# Fitting an antibody to the TetD surface

The surface in question belongs to the transposon Tn10 TetD protein. It consists of a largely polar loop and the helices beside it, where charged side chains mix with hydrophobic ones. The binder is an antibody Fv.

Target: MDLLKDMNTAMKYIEENLTNEIDFKVVARLAHCSEYHFKRMFSFLAGISLSEYIRRRRLSLAAFELHKSNVKVIDIALKCKRQIVPTY

Starting binder: VH: EVQLVQSGAEVKKPGESLKISCKGSGYDFTNSWLGWVRQMPGKGLEWMGMIIIKDSIIRYSPSFQGQVTISADKSITTAYLQWSSLKASDTAMYYCARNISPSGDNEKVPWGQGTLVTVSS VL: DIVMTQTPLSSPVTLGQPASISCRSSQSLLTKIGVNRLSWLQQRPGQPPRLLIYKASDRASGVPDRFSGSGAGTDFTLKISRVEAEDVGVYYCMQNRKVPRTFGGGTKVEIK

Here is the predicted structure of the unmutated complex.
Amino acid sequence: MDLLKDMNTAMKYIEENLTNEIDFKVVARLAHCSEYHFKRMFSFLAGISLSEYIRRRRLSLAAFELHKSNVKVIDIALKCKRQIVPTY
Amino acid sequence: EVQLVQSGAEVKKPGESLKISCKGSGYDFTNSWLGWVRQMPGKGLEWMGMIIIKDSIIRYSPSFQGQVTISADKSITTAYLQWSSLKASDTAMYYCARNISPSGDNEKVPWGQGTLVTVSS
Amino acid sequence: DIVMTQTPLSSPVTLGQPASISCRSSQSLLTKIGVNRLSWLQQRPGQPPRLLIYKASDRASGVPDRFSGSGAGTDFTLKISRVEAEDVGVYYCMQNRKVPRTFGGGTKVEIK
């Protein structure tokens, strides 16, 4: 099982559920590792905590709808290495 | 027990303000989402909006944006829906519900018992 | 906004016979990870709504197995295999794929 592929699958779940509650047991299952390991790996790769990333993404989506701007969400897995941080 | 308990029925006149409440117990209220739903007499369900309680992120249906205010007080595990000036057309049953549809394996989605609001002159 | 269209508006059924309710969305409810963001709610007379089905086909806790959900994308079906007296009420589909959440117009199930 490819670790990067598993992380990308888990990140797709997170991105598809920014407007819903996220079940971190599902994240762990998709990533084939514990929630703890997933959060640590994310923090290492992204430079911010997973919870802070999700908070910023949710705030960005709320602002996006108000401004009618289009933000491409599909690049999130690739952005783990680039530390993309939305601003408000 | 996992539940949402709403404030009691209200009889109001047009132009009056109102704040109704929804108190959660038996689950992690602060880390959950809460939605508000209107049901006009004899009609279907209308999604009004929701709050991500932990971060106080609020999303409204366009039909209700600017018409109501959604808020929460985490210290007493209570969410609120309020009007600054009621209209007769606000007469309806109002429900709160924890994240009306779960996204993961969590299947517990309690609904409040409803608060009937009657606005008449 | 995603428009949700339910048919029929009313479904009178004989006790013990099946009922089938259709819900169609104006946009696909299927996510890229293969999850359909469609739920079914039941509202018995004089009661608040309750969740029956989520993710198109998963039964909520305490929901009898005579209730089943199927479909994908834009077309979804709720089936009651054998209608009982307690199944009388109004059934709603709802999408949580996008904000705002939207409901179907409702289908009244009644005993004839």

Binder residues carry H: for the heavy chain or L: for the light chain, numbered sequentially along each; target residues have no prefix. All structures and outcomes here are computed predictions, untested by experiment.

## The antibody's binding loops

Each candidate is compared with the reference, the best design so far. At first that is the starting binder, which has no reliable placement on the target, so its contacts are unknown.

Q: With H:Ile57 to Gly, H:Asp105 to Ile and L:Ile33 to Val, does the binder become less sticky?

A: Yes, it is predicted to be less sticky. Its placement stays uncertain, so contacts cannot explain why.

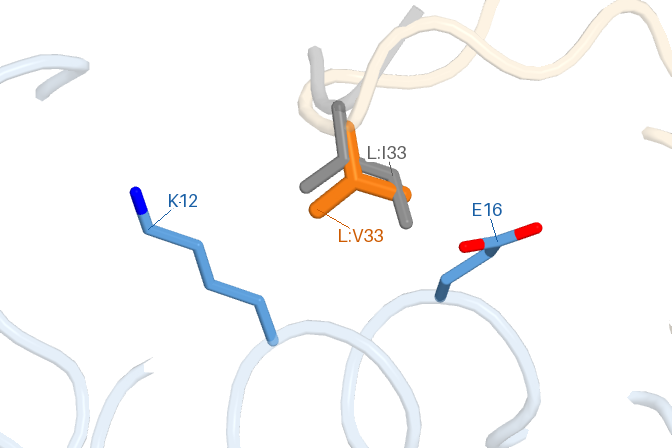
L:Ile33 to Val near Lys12 and Glu16, with the old binder overlaid on the new pose (old side chain gray, new orange, target blue). Throughout, dashed lines are the polar contacts of just the one model drawn; the text goes by what most predictions agree on, which may be fewer bonds.

Q: Would ordering H:Trp33 to Tyr, H:Arg98 to Ser and H:Ser101 to Leu give a better binder?

A: No, the prediction is a worse binder, still without a settled position.

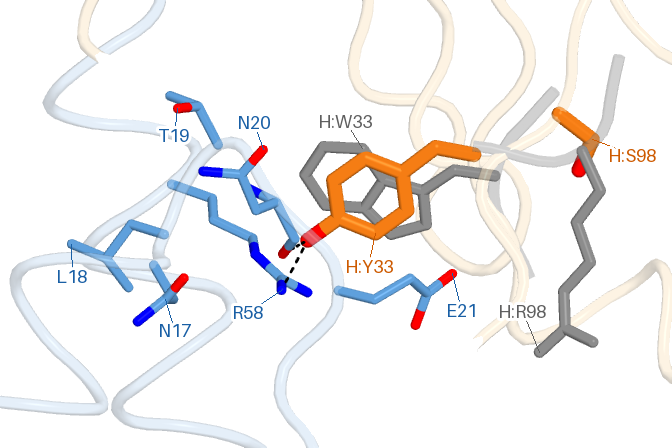
H:Trp33 to Tyr and H:Arg98 to Ser, with Asn17 through Glu21 and Arg58.

Q: Would H:Trp33 to His, H:Ile57 to Phe and L:Lys32 to Ile compromise the hold?

A: Yes, the modelled hold weakens, with no dependable interface to interpret.

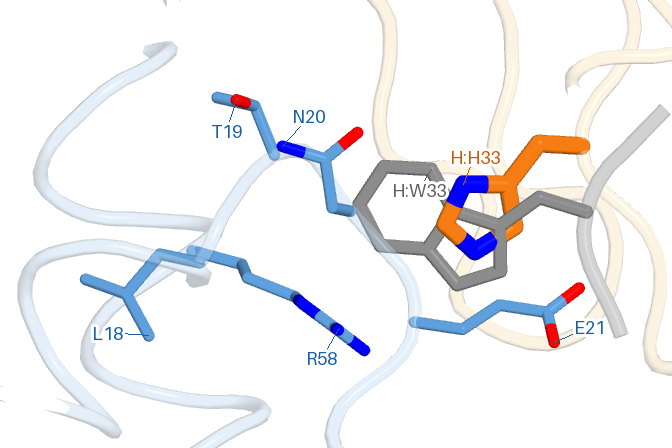
H:Trp33 to His beside Leu18 through Glu21 and Arg58.

Q: Is combining H:Arg59 to Ser, H:Arg98 to Trp and H:Ser103 to Arg a downgrade?

A: No, it is computed to be essentially a lateral move, and placement remains unresolved.

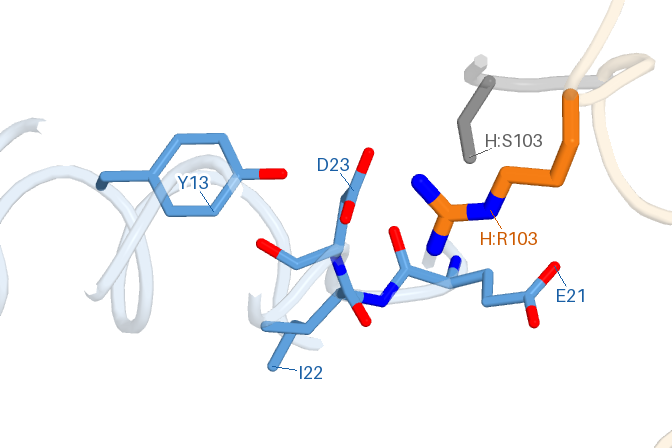
H:Ser103 to Arg near Tyr13 and Glu21 through Asp23, with the old binder overlaid on the new pose.

Q: Do H:Ile57 to Val and L:Asn96 to Ile make the binder less sticky?

A: Yes, predicted stickiness falls, again without trustworthy contacts.

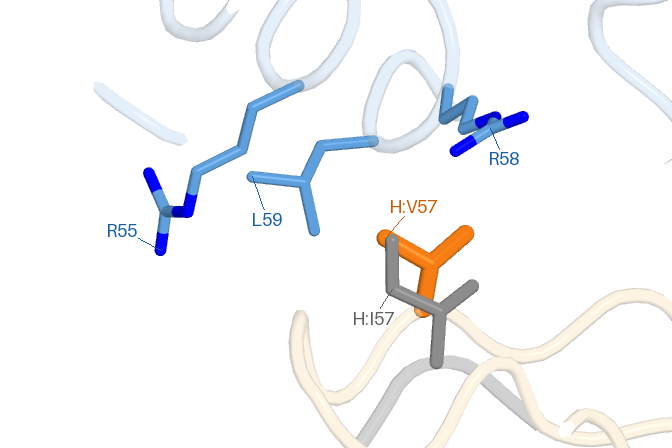
H:Ile57 to Val beside Arg55, Arg58 and Leu59.

Q: Would H:Ser32 to Arg, H:Ile52 to Leu and L:Arg101 to His deliver a better binder?

A: No, an equivalent one is expected. It too lacks a clear placement, and the starting binder remains the reference.

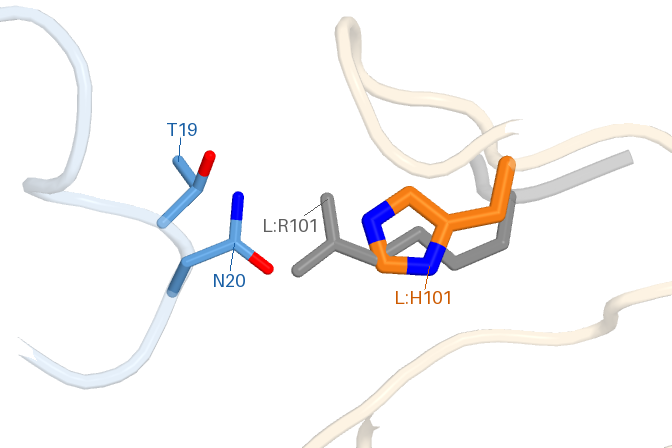
L:Arg101 to His beside Thr19 and Asn20.

## Around the target loop and Arg58

Q: Are H:Trp33 to Tyr, H:Ile52 to Leu and L:Asn96 to Asp likely to compromise the hold?

A: Unlikely; the predicted hold tightens, and all three enter the reference. The binder now has a credible position. H:Tyr33 hydrogen bonds to Arg58 and the Leu18 backbone while resting against Thr19, Asn20 and Arg58. H:Leu52 also meets Arg58, and L:Asp96 grazes Asn20.

Tyrosine plausibly suits this polar site by pairing a flat ring with a hydroxyl. Yet H:Tyr33 and H:Leu52 each appear in earlier candidates that bring no gain, so the credit belongs to the combination.

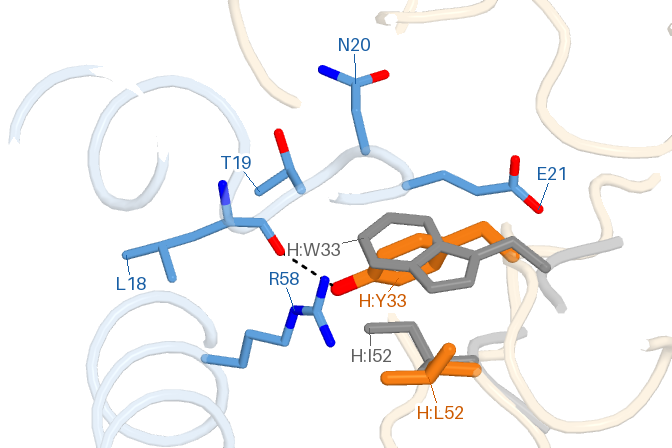
H:Trp33 to Tyr and H:Ile52 to Leu, with Leu18 through Glu21 and Arg58.

Q: H:Asn31 has no stable contact, while H:Leu52 leans on Arg58. Is H:Asn31 to His with H:Leu52 to Arg a downgrade?

A: Yes, a large predicted downgrade, and the placement becomes unreliable. Putting a positive charge beside Arg58 may be responsible.

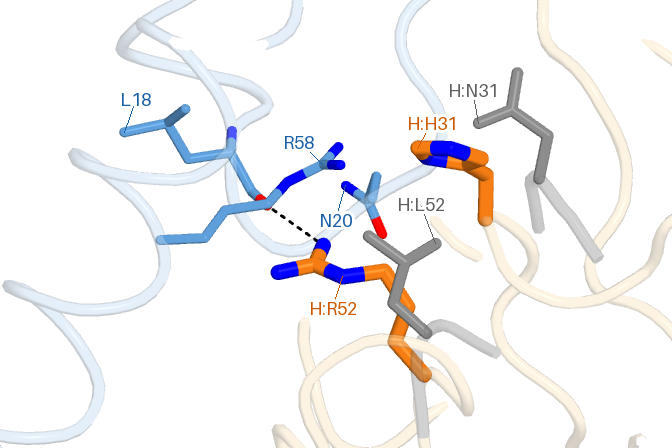
H:Leu52 to Arg and H:Asn31 to His, with Leu18, Asn20 and Arg58.

Q: H:Tyr33 spans the target loop and Arg58, H:Ser101 has no regular partner, and L:Arg37 hydrogen bonds to Asn17 and Asn20. Do H:Tyr33 to Arg, H:Ser101 to Arg and L:Arg37 to Lys reduce stickiness?

A: Yes, modelled stickiness drops sharply, and no clear position survives. Losing the ring and L:Arg37's branched hydrogen bonding tip could undo the fit to the loop.

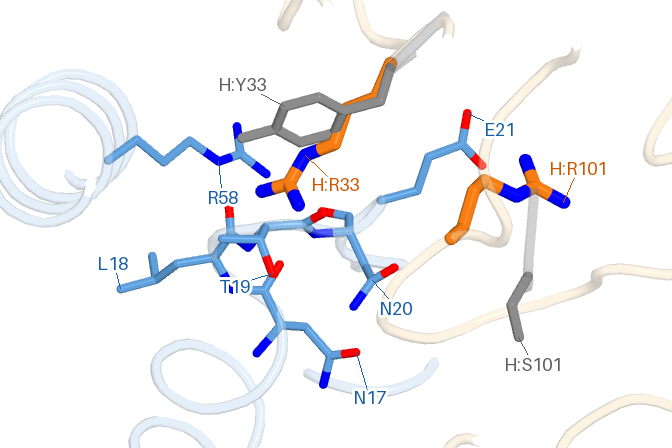
H:Tyr33 to Arg and H:Ser101 to Arg, overlaid on the earlier pose near Asn17 through Glu21 and Arg58.

Q: H:Ile57 lies against Arg58 and Leu59, and L:Lys32 touches Glu16, bonding to it through its own backbone. Would ordering H:Ile57 to Val and L:Lys32 to Phe improve the binder?

A: No, it is predicted to be far worse and cannot be placed reliably. Valine may cover the helix less well, and phenylalanine may fit poorly among charged neighbours.

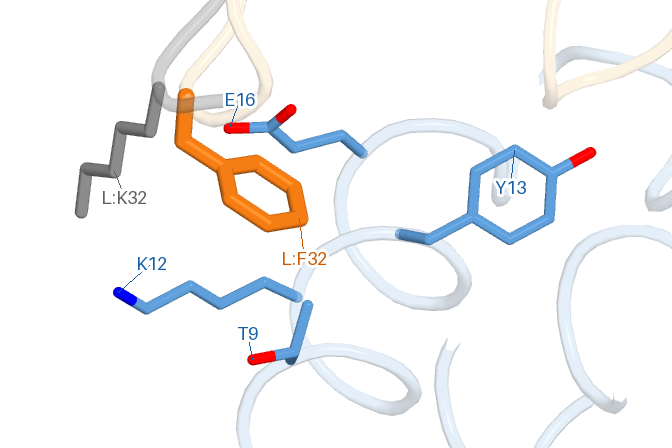
L:Lys32 to Phe, overlaid on the earlier pose near Lys12, Tyr13 and Glu16.

Q: Alongside H:Tyr33's loop contacts, H:Ser103 bonds to the Glu21 backbone and L:Thr31 brushes Glu16. Would H:Tyr33 to Lys, H:Ser103 to Phe and L:Thr31 to Ser compromise the hold?

A: Yes, the computed hold suffers badly and the position becomes uncertain. Removing the tyrosine ring and the heavy chain's bonding hydroxyls is a plausible cause.

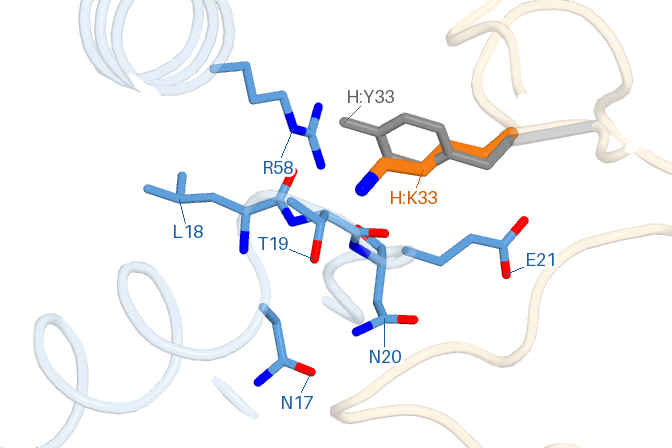
H:Tyr33 to Lys, overlaid on the earlier pose near Asn17 through Glu21 and Arg58.

## The light chain and Glu16

Q: H:Ser32 hydrogen bonds to Glu21, and L:Lys32 sits against Glu16. Should H:Ser32 to Leu with L:Lys32 to Ser count as a downgrade?

A: No, it is a predicted upgrade, and both mutations are kept. L:Ser32 retains the backbone bond to Glu16, adds a side chain bond to it and touches Lys12. L:Arg97 gains a salt bridge to Glu16, H:Ser101 bonds to Glu21, and the L:Asp96 backbone bonds to Asn20.

In exchange, H:Leu32 leaves Glu21, L:Ile33 leaves Lys12, and H:Tyr33 loses its Arg58 bond. A small, neutral serine may sit better than lysine beside positive Lys12, though neither mutation is tested alone.

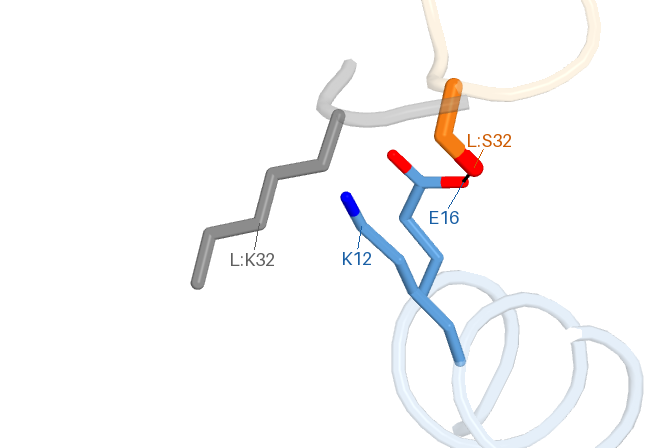
L:Lys32 to Ser beside Lys12 and Glu16.

Q: H:Ile57 covers Arg58 and Leu59, the L:Asp96 backbone bonds to Asn20, and L:Arg97 pairs with Glu16. Is the binder less sticky with H:Ile57 to Leu, L:Asp96 to Leu and L:Arg97 to Gln?

A: Yes, it is expected to be less sticky. H:Leu57 additionally reaches Ala62 and L:Leu96 keeps the backbone bond, but L:Gln97 disengages and L:Arg37 loses its Asn20 bond. These polar losses probably outweigh the added contacts.

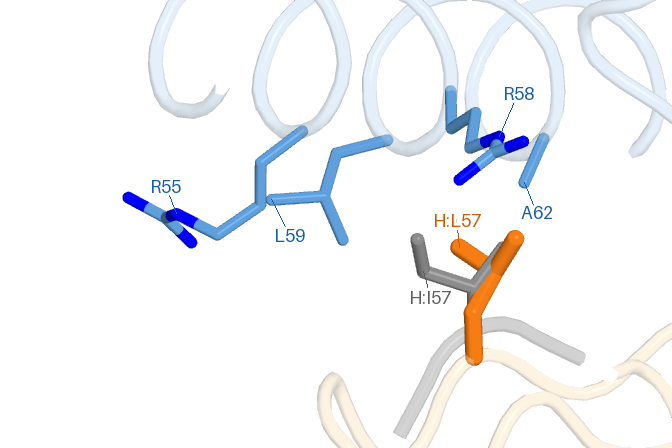
H:Ile57 to Leu among Arg55, Arg58, Leu59 and Ala62.

Q: L:Thr31 touches Glu16, L:Asp96 bonds to Asn20, and L:Arg101 bonds to Asn20 and the Thr19 backbone. Would L:Thr31 to His, L:Asp96 to Asn and L:Arg101 to Thr give a better binder?

A: No, a much worse one is predicted. L:His31 finds Tyr13 and Asn17, but L:Asn96 only skims Asn20 and L:Thr101 has no lasting contact. Glu16 also loses its salt bridge and the L:Ser32 backbone bond. Threonine is probably too short to replace arginine here, though the other mutations may contribute.

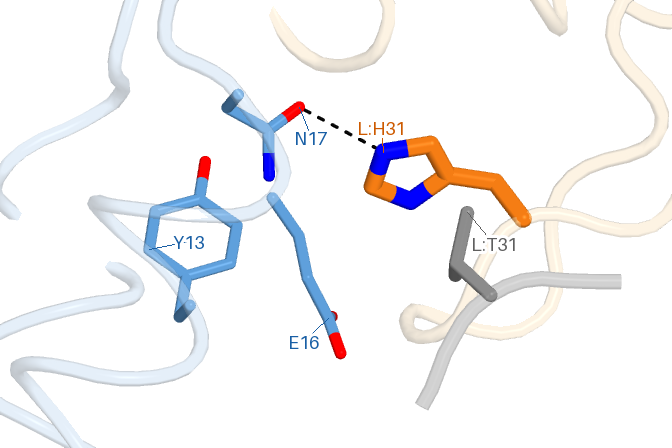
L:Thr31 to His beside Tyr13, Glu16 and Asn17.

Q: H:Arg98 grazes Glu21, L:Arg97 pairs with Glu16, and L:Val99 rests on Thr19. Would H:Arg98 to Ser, L:Arg97 to Ser and L:Val99 to Tyr loosen the hold?

A: Yes, the modelled hold loosens. L:Tyr99 still meets Thr19, but neither serine engages, and the bonds from H:Ser101 to Glu21 and L:Arg37 to Asn20 disappear. The missing positive partner for Glu16 is again a suspect.

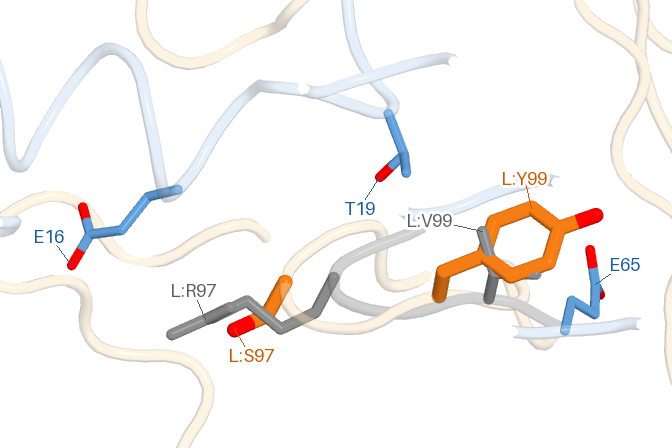
L:Val99 to Tyr and L:Arg97 to Ser, with Glu16, Thr19 and Glu65.

## Around Glu21 and Ala62

Q: In the third heavy chain loop, H:Asn99 brushes Thr19 and Asn20, H:Ile100 brushes Asn20, and H:Gly104 has no stable contact. Are H:Asn99 to Gly, H:Ile100 to Leu and H:Gly104 to Asp a downgrade?

A: No, they are a computed upgrade and join the reference. Among them, only H:Leu100 keeps even faint contact, with Glu21. However, H:Pro102 now reaches Asp23, and L:Arg37 settles against Asn20 and forms a salt bridge with Glu21, which loses its H:Ser101 bond. The benefit seems indirect, perhaps through a reshaped loop.

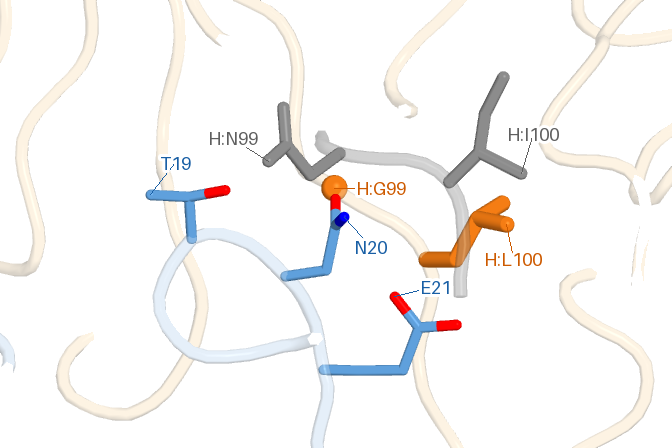
H:Asn99 to Gly and H:Ile100 to Leu near Thr19, Asn20 and Glu21.

Q: H:Arg59 touches Ala62, L:Thr31 skims Glu16, and L:Arg37 engages Asn20 and Glu21. Do H:Arg59 to Tyr, L:Thr31 to Arg and L:Arg37 to Glu make the binder less sticky?

A: Yes, predicted stickiness declines. H:Tyr59 spreads across Thr19, Ala62 and Glu65, L:Arg31 bonds to Asn20 and the Glu16 backbone, and H:Arg98 pairs with Glu21. But L:Glu37 scarcely reaches Asn17 and Asn20, H:Pro102 leaves Glu21 and Asp23, and L:Arg97 loses its salt bridge. Reversing a charge beside the acidic loop may cost more than the new contacts repay.

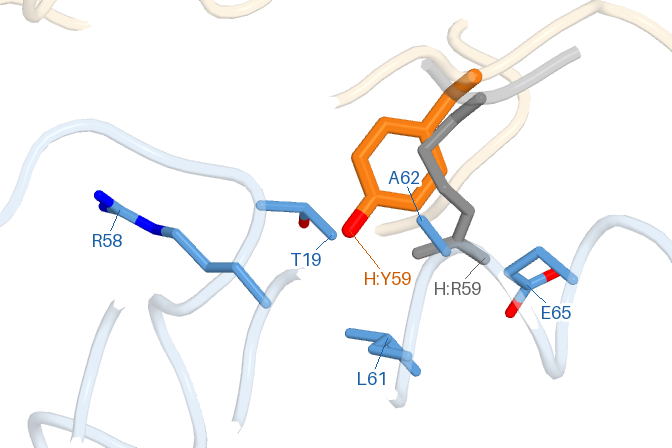
H:Arg59 to Tyr with Thr19, Arg58, Leu61, Ala62 and Glu65.

## The whole interface

The best design carries H:Ser32 to Leu, H:Trp33 to Tyr, H:Ile52 to Leu, H:Asn99 to Gly, H:Ile100 to Leu, H:Gly104 to Asp, L:Lys32 to Ser and L:Asn96 to Asp. It is predicted to be far better than the start, with moderate confidence in its interface.

Final binder: VH: EVQLVQSGAEVKKPGESLKISCKGSGYDFTNLYLGWVRQMPGKGLEWMGMILIKDSIIRYSPSFQGQVTISADKSITTAYLQWSSLKASDTAMYYCARGLSPSDDNEKVPWGQGTLVTVSS VL: DIVMTQTPLSSPVTLGQPASISCRSSQSLLTSIGVNRLSWLQQRPGQPPRLLIYKASDRASGVPDRFSGSGAGTDFTLKISRVEAEDVGVYYCMQDRKVPRTFGGGTKVEIK

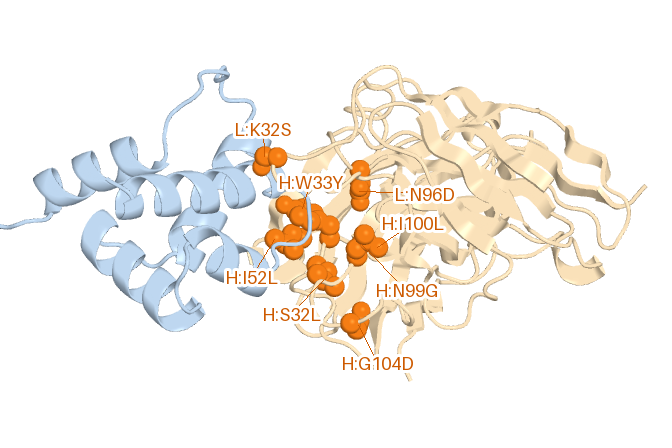
The final complex, with the target pale blue, the binder pale orange and mutated side chains as orange spheres.

Because the mutations come in groups, the preferences at single positions are inferences. At the target loop, the predictions favor a hydrogen bonding ring at H:Tyr33 and long, positive donors at L:Arg37 and L:Arg101. Nonpolar side chains support them: H:Met50 and L:Val99 on Thr19, and H:Pro102 along Glu21 through Asp23.

On the helices, they favor small, polar L:Ser32 and positive L:Arg97 at Glu16, with hydrophobic L:Ile33 over Tyr13 and Leu30. Aliphatic H:Leu52 and H:Ile57 cover Arg58, while acidic H:Asp55 pairs with Arg55.

They disfavor combinations that put positive charges at H:33 or H:52, a bulky ring at L:32 or an acid at L:37, or that shorten L:Arg97 or L:Arg101. Above all, they favor preserving the polar network around Glu16, Asn20 and Glu21 over adding contacts at its expense.